A binder for this site on a globin from Campylobacterota faces a mixed chemical problem: it must cover exposed phenylalanines, prolines and methionines while accommodating the charged side chains and backbone polar groups among them.

Target sequence: MNLVITPYDPENIPKEEEIPLPDPRFYEAVGAEEGFKALVSDFYDRIVESDIAFFFPQEEEEIEKIKIHNGKYFGEIAGGPKRYSEEMGHIDQVEMHKPFSINEKHRDEWLGTWREVLETHAKDVDAQIVESYFRFLDEYSKLLINRRRNARAFEDLAKV

The starting design, a 91-residue helical minibinder: EKLSRAERLALRLAASADDSDAAEALRETAENIAEELSEMAKETGSKEAEKVAKYLQELKEQGKLYEHFYKYQRYYYYYYYYYYALRRLRR

Backbone model:
Amino acid sequence: MNLVITPYDPENIPKEEEIPLPDPRFYEAVGAEEGFKALVSDFYDRIVESDIAFFFPQEEEEIEKIKIHNGKYFGEIAGGPKRYSEEMGHIDQVEMHKPFSINEKHRDEWLGTWREVLETHAKDVDAQIVESYFRFLDEYSKLLINRRRNARAFEDLAKV
Amino acid sequence: EKLSRAERLALRLAASADDSDAAEALRETAENIAEELSEMAKETGSKEAEKVAKYLQELKEQGKLYEHFYKYQRYYYYYYYYYYALRRLRR
């Protein structure tokens, strides 16, 4: 499998509606509920030890809550049960992440962590299916970078 | 001996406190969440959200927001998530 991180370009940000969802076979291919839970659990176990751990709680109980809540999102987009949208009334992540000061370095760390997890938990899955899931993460995460701060910077420059 | 996860994170943040990308990102996030909670309190009429937003603003004026948010960030992420969901239901 070839899981490629593409560079963020503030002048060429994908439109949310143009980003294809992952191949819906991914959820079943990694083992459905039990397999996907293991995959997400490994991801968060790595993320709380990563260079972006400062965005996340450090207590075991709170990490478990994040695994469950965010696991619903990742499972749903990958062809699993629609538990996230049922709970939240939407599937959008852009507005929810608006106050988080996420930059290119944070995105690279997040994607790199996902790549490690996929190489471990999805190594026997059809590469095209895995690449579809990672491609979604790669493109969608570009929408989350510094949206509030970048908007202010452009507005300030326009006042000159 | 093995340091706890929280101890390792604290050491990394202490080593980088004033100039690090992590400290700047957390500082900015804390200020943004305080602002979002204030907006959410106005939109939902929640007295609890109003109290939390006012407290964070007072800490910001005292220069203590980053230190406080670092120590209690899980609660403020929880409050943000909770009131974000409530705001969506009221729209």

The structures and binding effects described here, however plausible, were all computed rather than measured. Each round mutated the current lead, the best design so far, and only improvements were carried forward.

## Round 1

The binder received R12K, T29S and E39K, and predicted binding declined. Its Arg12 and Thr29 had hydrogen-bonded to the target backbone at Ser50 and Ser101, respectively, while Glu39 had no stable partner. The variant could not be placed reliably on the target, leaving the cause unclear.

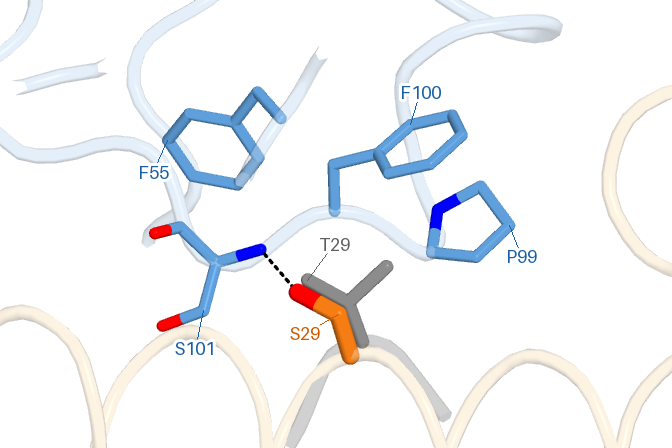
T29S near target Phe55, Pro99, Phe100 and Ser101, with the old side chain gray, the new one orange and target residues blue. Here and below, any dashes link polar atoms that lie close in one sampled model; the text follows the consensus of the predictions, so the two can differ.

## Round 2

The R5W, R12F, Y77L variant's predicted affinity was lower than the current lead's. Binder Arg5 had formed salt bridges with target Glu49 and Glu60, which neutral tryptophan could not replace. Binder Phe12 traded a hydrogen bond for packing against target Phe54, and Leu77 kept target Phe100 but lost Phe55. The missing polar bonds plausibly contributed.

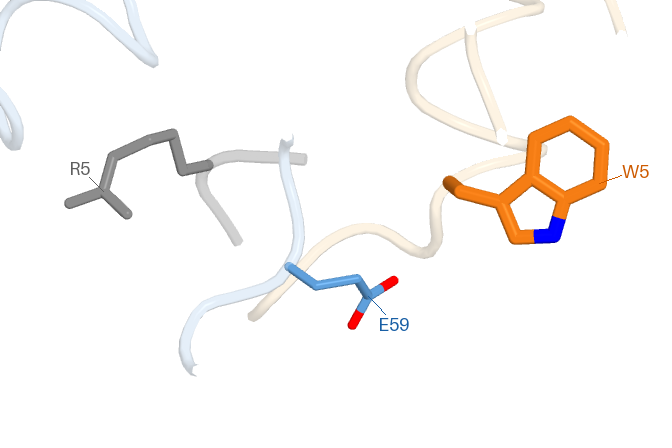
R5W near target Glu59, with the old binder overlaid on the new pose.

## Round 3

Together, A25S, E36A and Y81E left modelled affinity higher, and all were kept. Binder Ser25 still lay against target Phe54, and its hydroxyl added a hydrogen bond to the Ser101 backbone. Binder Ala36 largely released target Pro99, and Glu81 lost the tyrosine's contacts with target His69 and Met96. The new bond may have helped, but the binder also shifted.

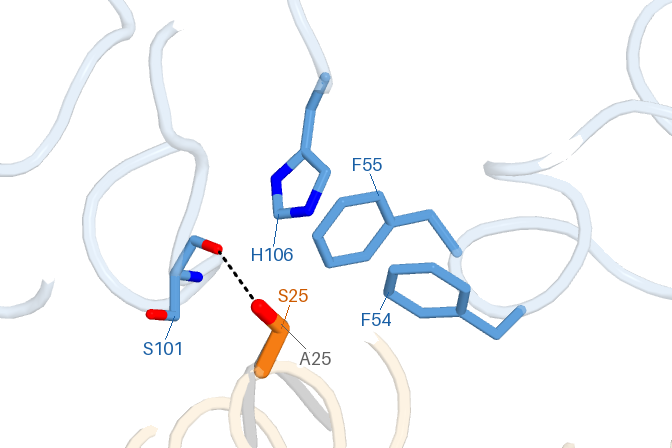
A25S among target Phe54, Phe55, Ser101 and His106.

## Round 4

For predicted binding, I33L with Y84E was detrimental. Binder Leu33 added target Pro99 to its contacts, while Glu84 preserved the tyrosine's hydrogen bond to target His69 and reached Ile91. These contacts did not explain the decline.

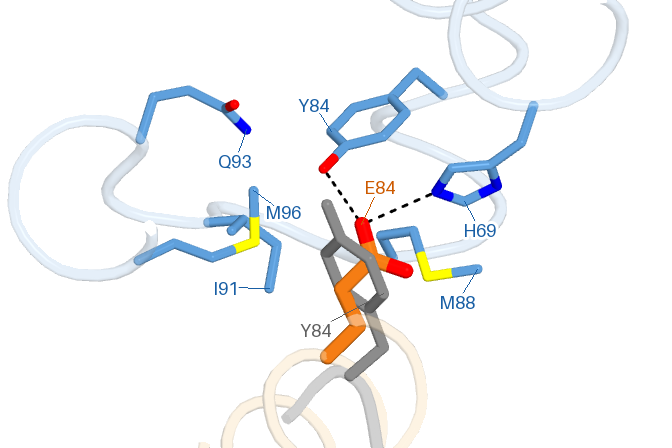
Binder Y84E near target His69, Tyr84, Met88 and Ile91.

## Round 5

Next to the current lead, the L26I, Y75E, Y84V variant was predicted to bind worse. Binder Ile26 settled against target Phe54, position 75 stayed uninvolved, and Val84 exchanged target His69 and Met88 for Glu95 and Met96. The binder moved, parting its Tyr76 from target Phe100, which perhaps outweighed the new packing.

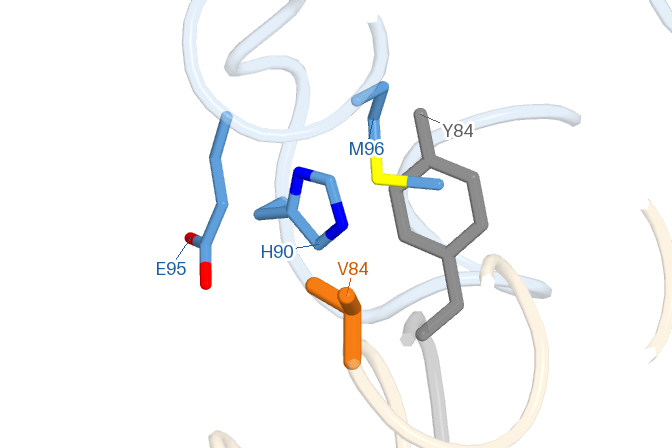
Y84V near target His90, Glu95 and Met96, with the old binder overlaid on the new pose.

## Round 6

Y70P and Y77I were introduced, and computed binding improved, so both stayed. Neither tyrosine had been much engaged. In a shifted pose, binder Pro70 rested against target Phe56 and Pro57, and binder Ile77 against target Met96 and Phe100. Compact nonpolar side chains may have fitted these greasy patches better, although proline can also reshape a helix.

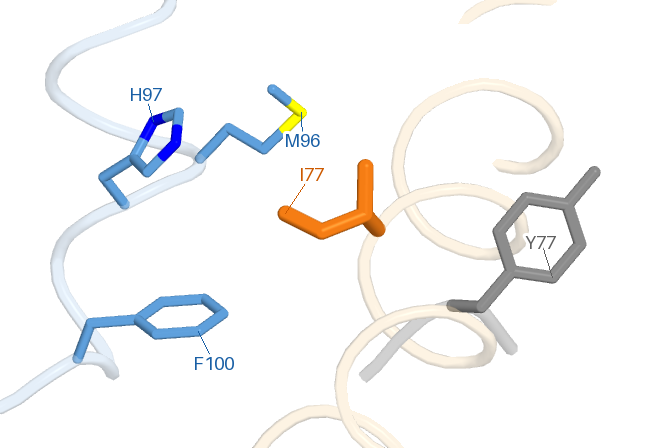
Y77I near target Met96, His97 and Phe100, with the old binder overlaid on the new pose.

## Round 7

The L9K, Y80D, R88H variant's expected affinity was far lower. Binder Leu9 had covered target Ala53 and Phe54, whereas lysine turned to Glu49. Binder Tyr80 had covered target Ile91 and Met96; aspartate bonded to His69 but placed a charge against two methionines, probably at a cost in lost hydration. Binder His88 dropped arginine's bond to the target's Met88 backbone.

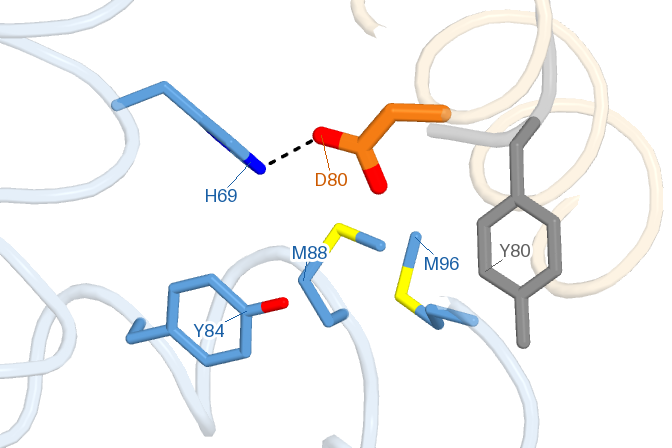
Y80D near target His69, Tyr84, Met88 and Met96, with the old binder overlaid on the new pose.

## Round 8

A36D, R74D and Y76E left predicted affinity much lower. Binder Arg74 had leaned on target Pro57 and Ile66, while aspartate faced the like charge of Glu62. Binder Glu76 lost tyrosine's packing against target Pro99 and Phe100 and its bond to the Met96 backbone. A new salt bridge from binder Asp36 to target Arg148 apparently could not compensate.

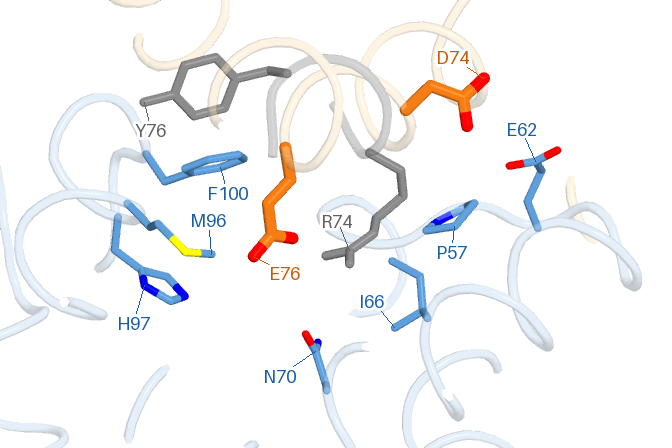
Y76E and R74D with target residues including Pro57, Glu62, Met96 and Phe100.

## Round 9

As far as modelled binding went, L9Y, L13Y and Y76F were harmful together. Binder Tyr9 kept leucine's partners, but Tyr13 lost target Phe54. Lacking a hydroxyl, binder Phe76 could not bond to the target's Met96 backbone, and its neighbor Ile77 lost its packing. Any of these losses could have mattered.

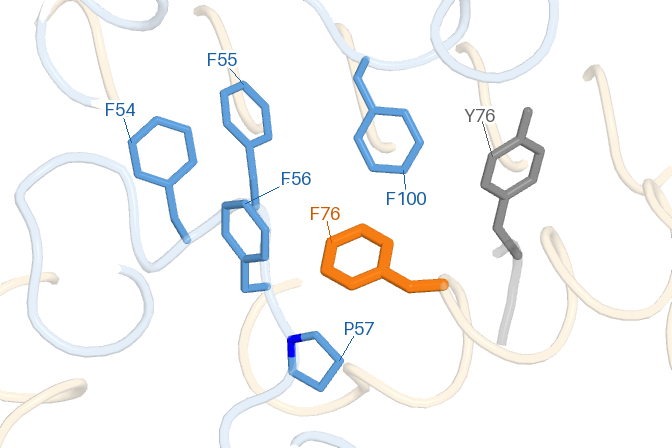
Y76F near target Phe54, Phe55 and Phe100, with the old binder overlaid on the new pose.

## Round 10

Compared with the current lead, the E24V, P70I variant was predicted to bind far worse. Binder Val24 found target Phe154, but Ile70 lost proline's hold on target Phe56 and Pro57. The pose shifted and binder Tyr76 lost its hydrogen bond, suggesting a disturbance along the helix.

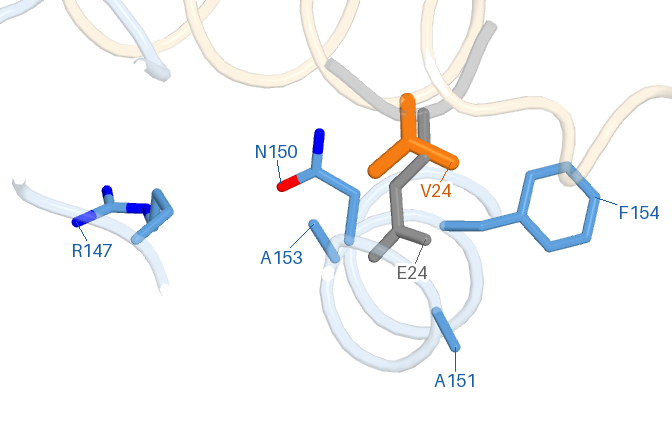
E24V near target Arg147, Ala153 and Phe154.

## Round 11

The mutations were E81N and R88L, and predicted binding fell sharply. In the current lead, binder Glu81 had come to hydrogen-bond with the target's His69 and Tyr84; the shorter, neutral asparagine only touched target Met88. Binder Leu88 could not replace arginine's bond to that methionine's backbone. These polar links probably secured this end of the helix.

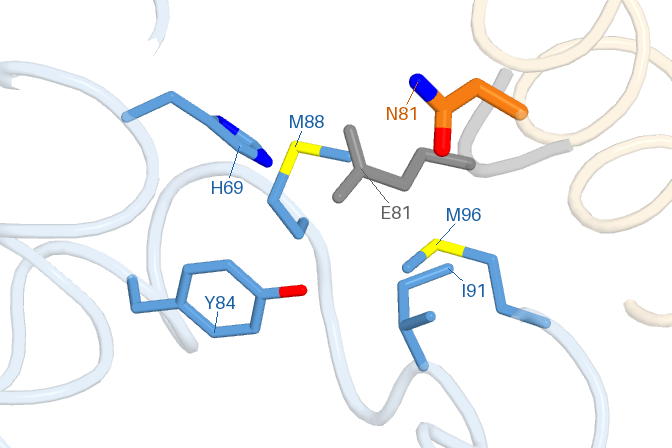
E81N among target His69, Tyr84, Met88, Ile91 and Met96.

## Round 12

With P70W and R74V, computed affinity was lower. Both binder positions lost contact, releasing target Phe56, Pro57 and Ile66, and binder Ile77 lost its packing as the pose moved. Tryptophan may have been too bulky, and valine too short.

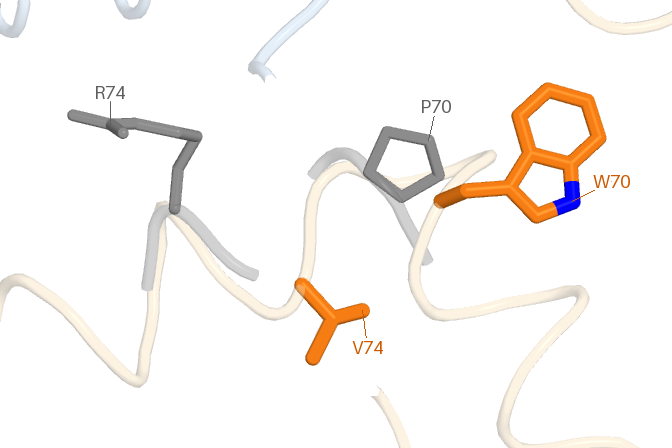
P70W and R74V, with the old binder overlaid on the new pose and no target residue near enough to draw.

## Round 13

R12M, P70H and R74Q left expected affinity far lower. Binder Met12 could not reproduce arginine's bonds to the target backbone at Glu49 and Ser50. Binder His70 made no lasting contact, and Gln74 kept target Pro57 but lost Ile66. Losses on two helices plausibly added up.

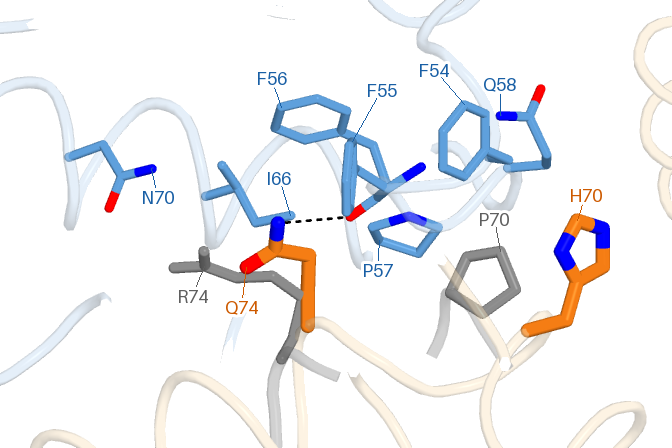
R74Q and P70H with target residues including Phe56, Pro57 and Ile66.

## Round 14

For predicted binding, E24K with P70Y was strongly detrimental. Binder Lys24 put a positive charge near target Arg147, which glutamate had only grazed. The restored binder Tyr70 merely brushed target Phe56 and Gln58. As with every replacement of Pro70, binder Tyr76 lost its bond to target Met96, suggesting that proline helped position the helix.

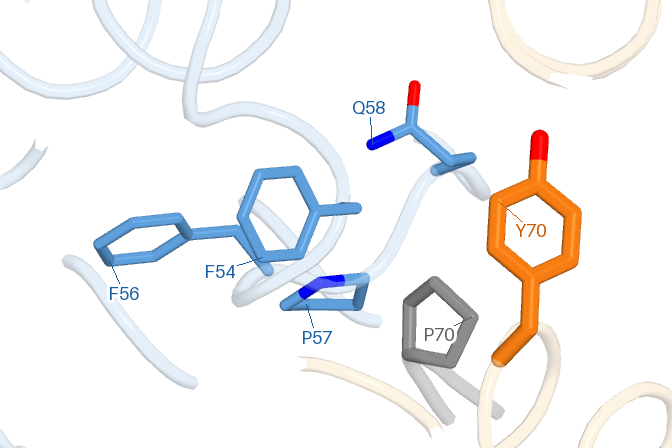
P70Y beside target Phe54, Phe56, Pro57 and Gln58.

## Round 15

Next to the current lead, the E1G, T29S, E39K variant was predicted to bind better, and replaced it. Binder Ser29 kept threonine's bond to the target's Ser101 backbone but released Phe100, while binder Phe69 gained contact with target Phe55 and Phe100. Binder positions 1 and 39 had no stable partners before or after. T29S and E39K had been part of the decline in round 1, so the background or accompanying mutation apparently mattered.

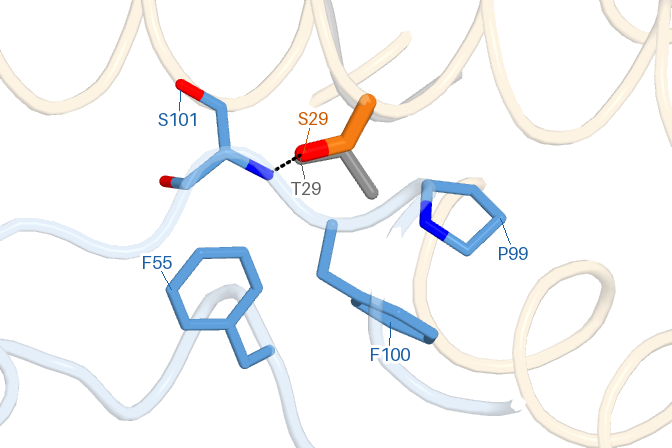
T29S near target Phe55, Pro99, Phe100 and Ser101.

## Round 16

Q73A and Y84V were made, and modelled binding improved, so both were retained. Binder Ala73 gave up glutamine's bond to the target's Phe55 backbone but stayed against Phe100. Binder Val84 packed against target Ile91, which tyrosine had only skimmed. Smaller side chains may have allowed a closer fit here, though Y84V had belonged to a losing variant in round 5.

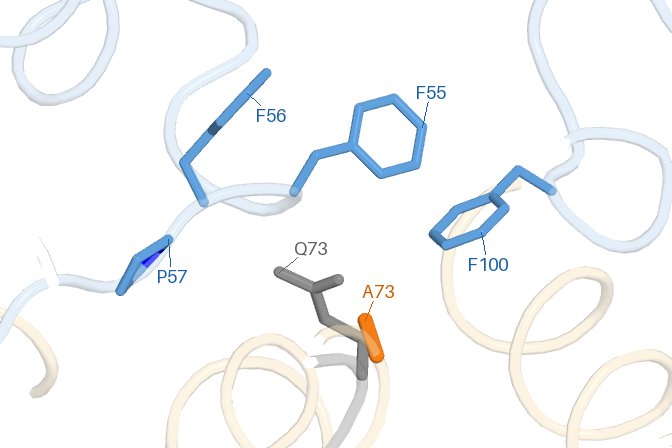
Q73A near target Phe55, Phe56, Pro57 and Phe100.

## The resulting design

The best design carried E1G, A25S, T29S, E36A, E39K, Y70P, Q73A, Y77I, Y81E and Y84V, and was predicted to bind far better than the start, with a confidently modelled interface.

Its sequence: GKLSRAERLALRLAASADDSDAAESLRESAENIAEALSKMAKETGSKEAEKVAKYLQELKEQGKLYEHFPKYARYYIYYYEYYVALRRLRR

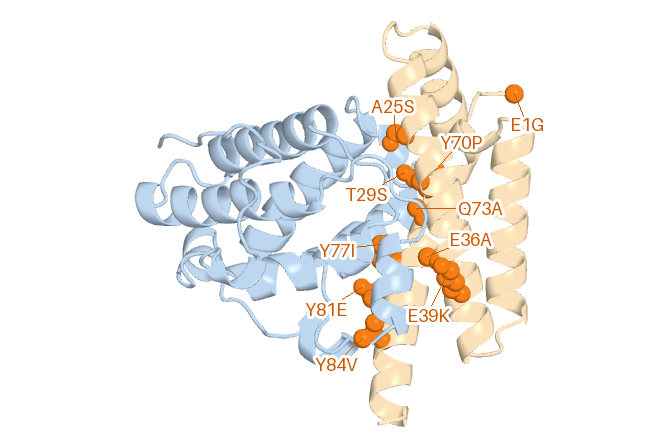
The whole final complex, with the target pale blue, the binder pale orange and mutated side chains as orange spheres.

## What this target wants

Since mutations always came in groups, preferences at single positions remain inferences. The predictions favored nonpolar cover for the target's Phe54 to Pro57 stretch and its Met96, Pro99 and Phe100. The binder supplied it through leucines at 9 and 13, compact Pro70, Ala73 and Ile77, and aromatic rings at 69, 76 and 80, with the long Arg74 lying alongside.

Around that core, they favored well-matched polar groups: binder Ser25 and Ser29 for the target's Ser101 backbone, the binder's Tyr76 hydroxyl for the target's Met96 backbone, and binder Glu81 for target His69 and Tyr84. Binder Arg5 paired with target Glu49 and Glu60, while binder Arg12 and Arg88 reached the target backbone.

The predictions disfavored variants that replaced binder Pro70 with larger residues, put charges at binder positions 9, 76 or 80, removed the polar anchors, or set like charges beside target Glu62 or Arg147.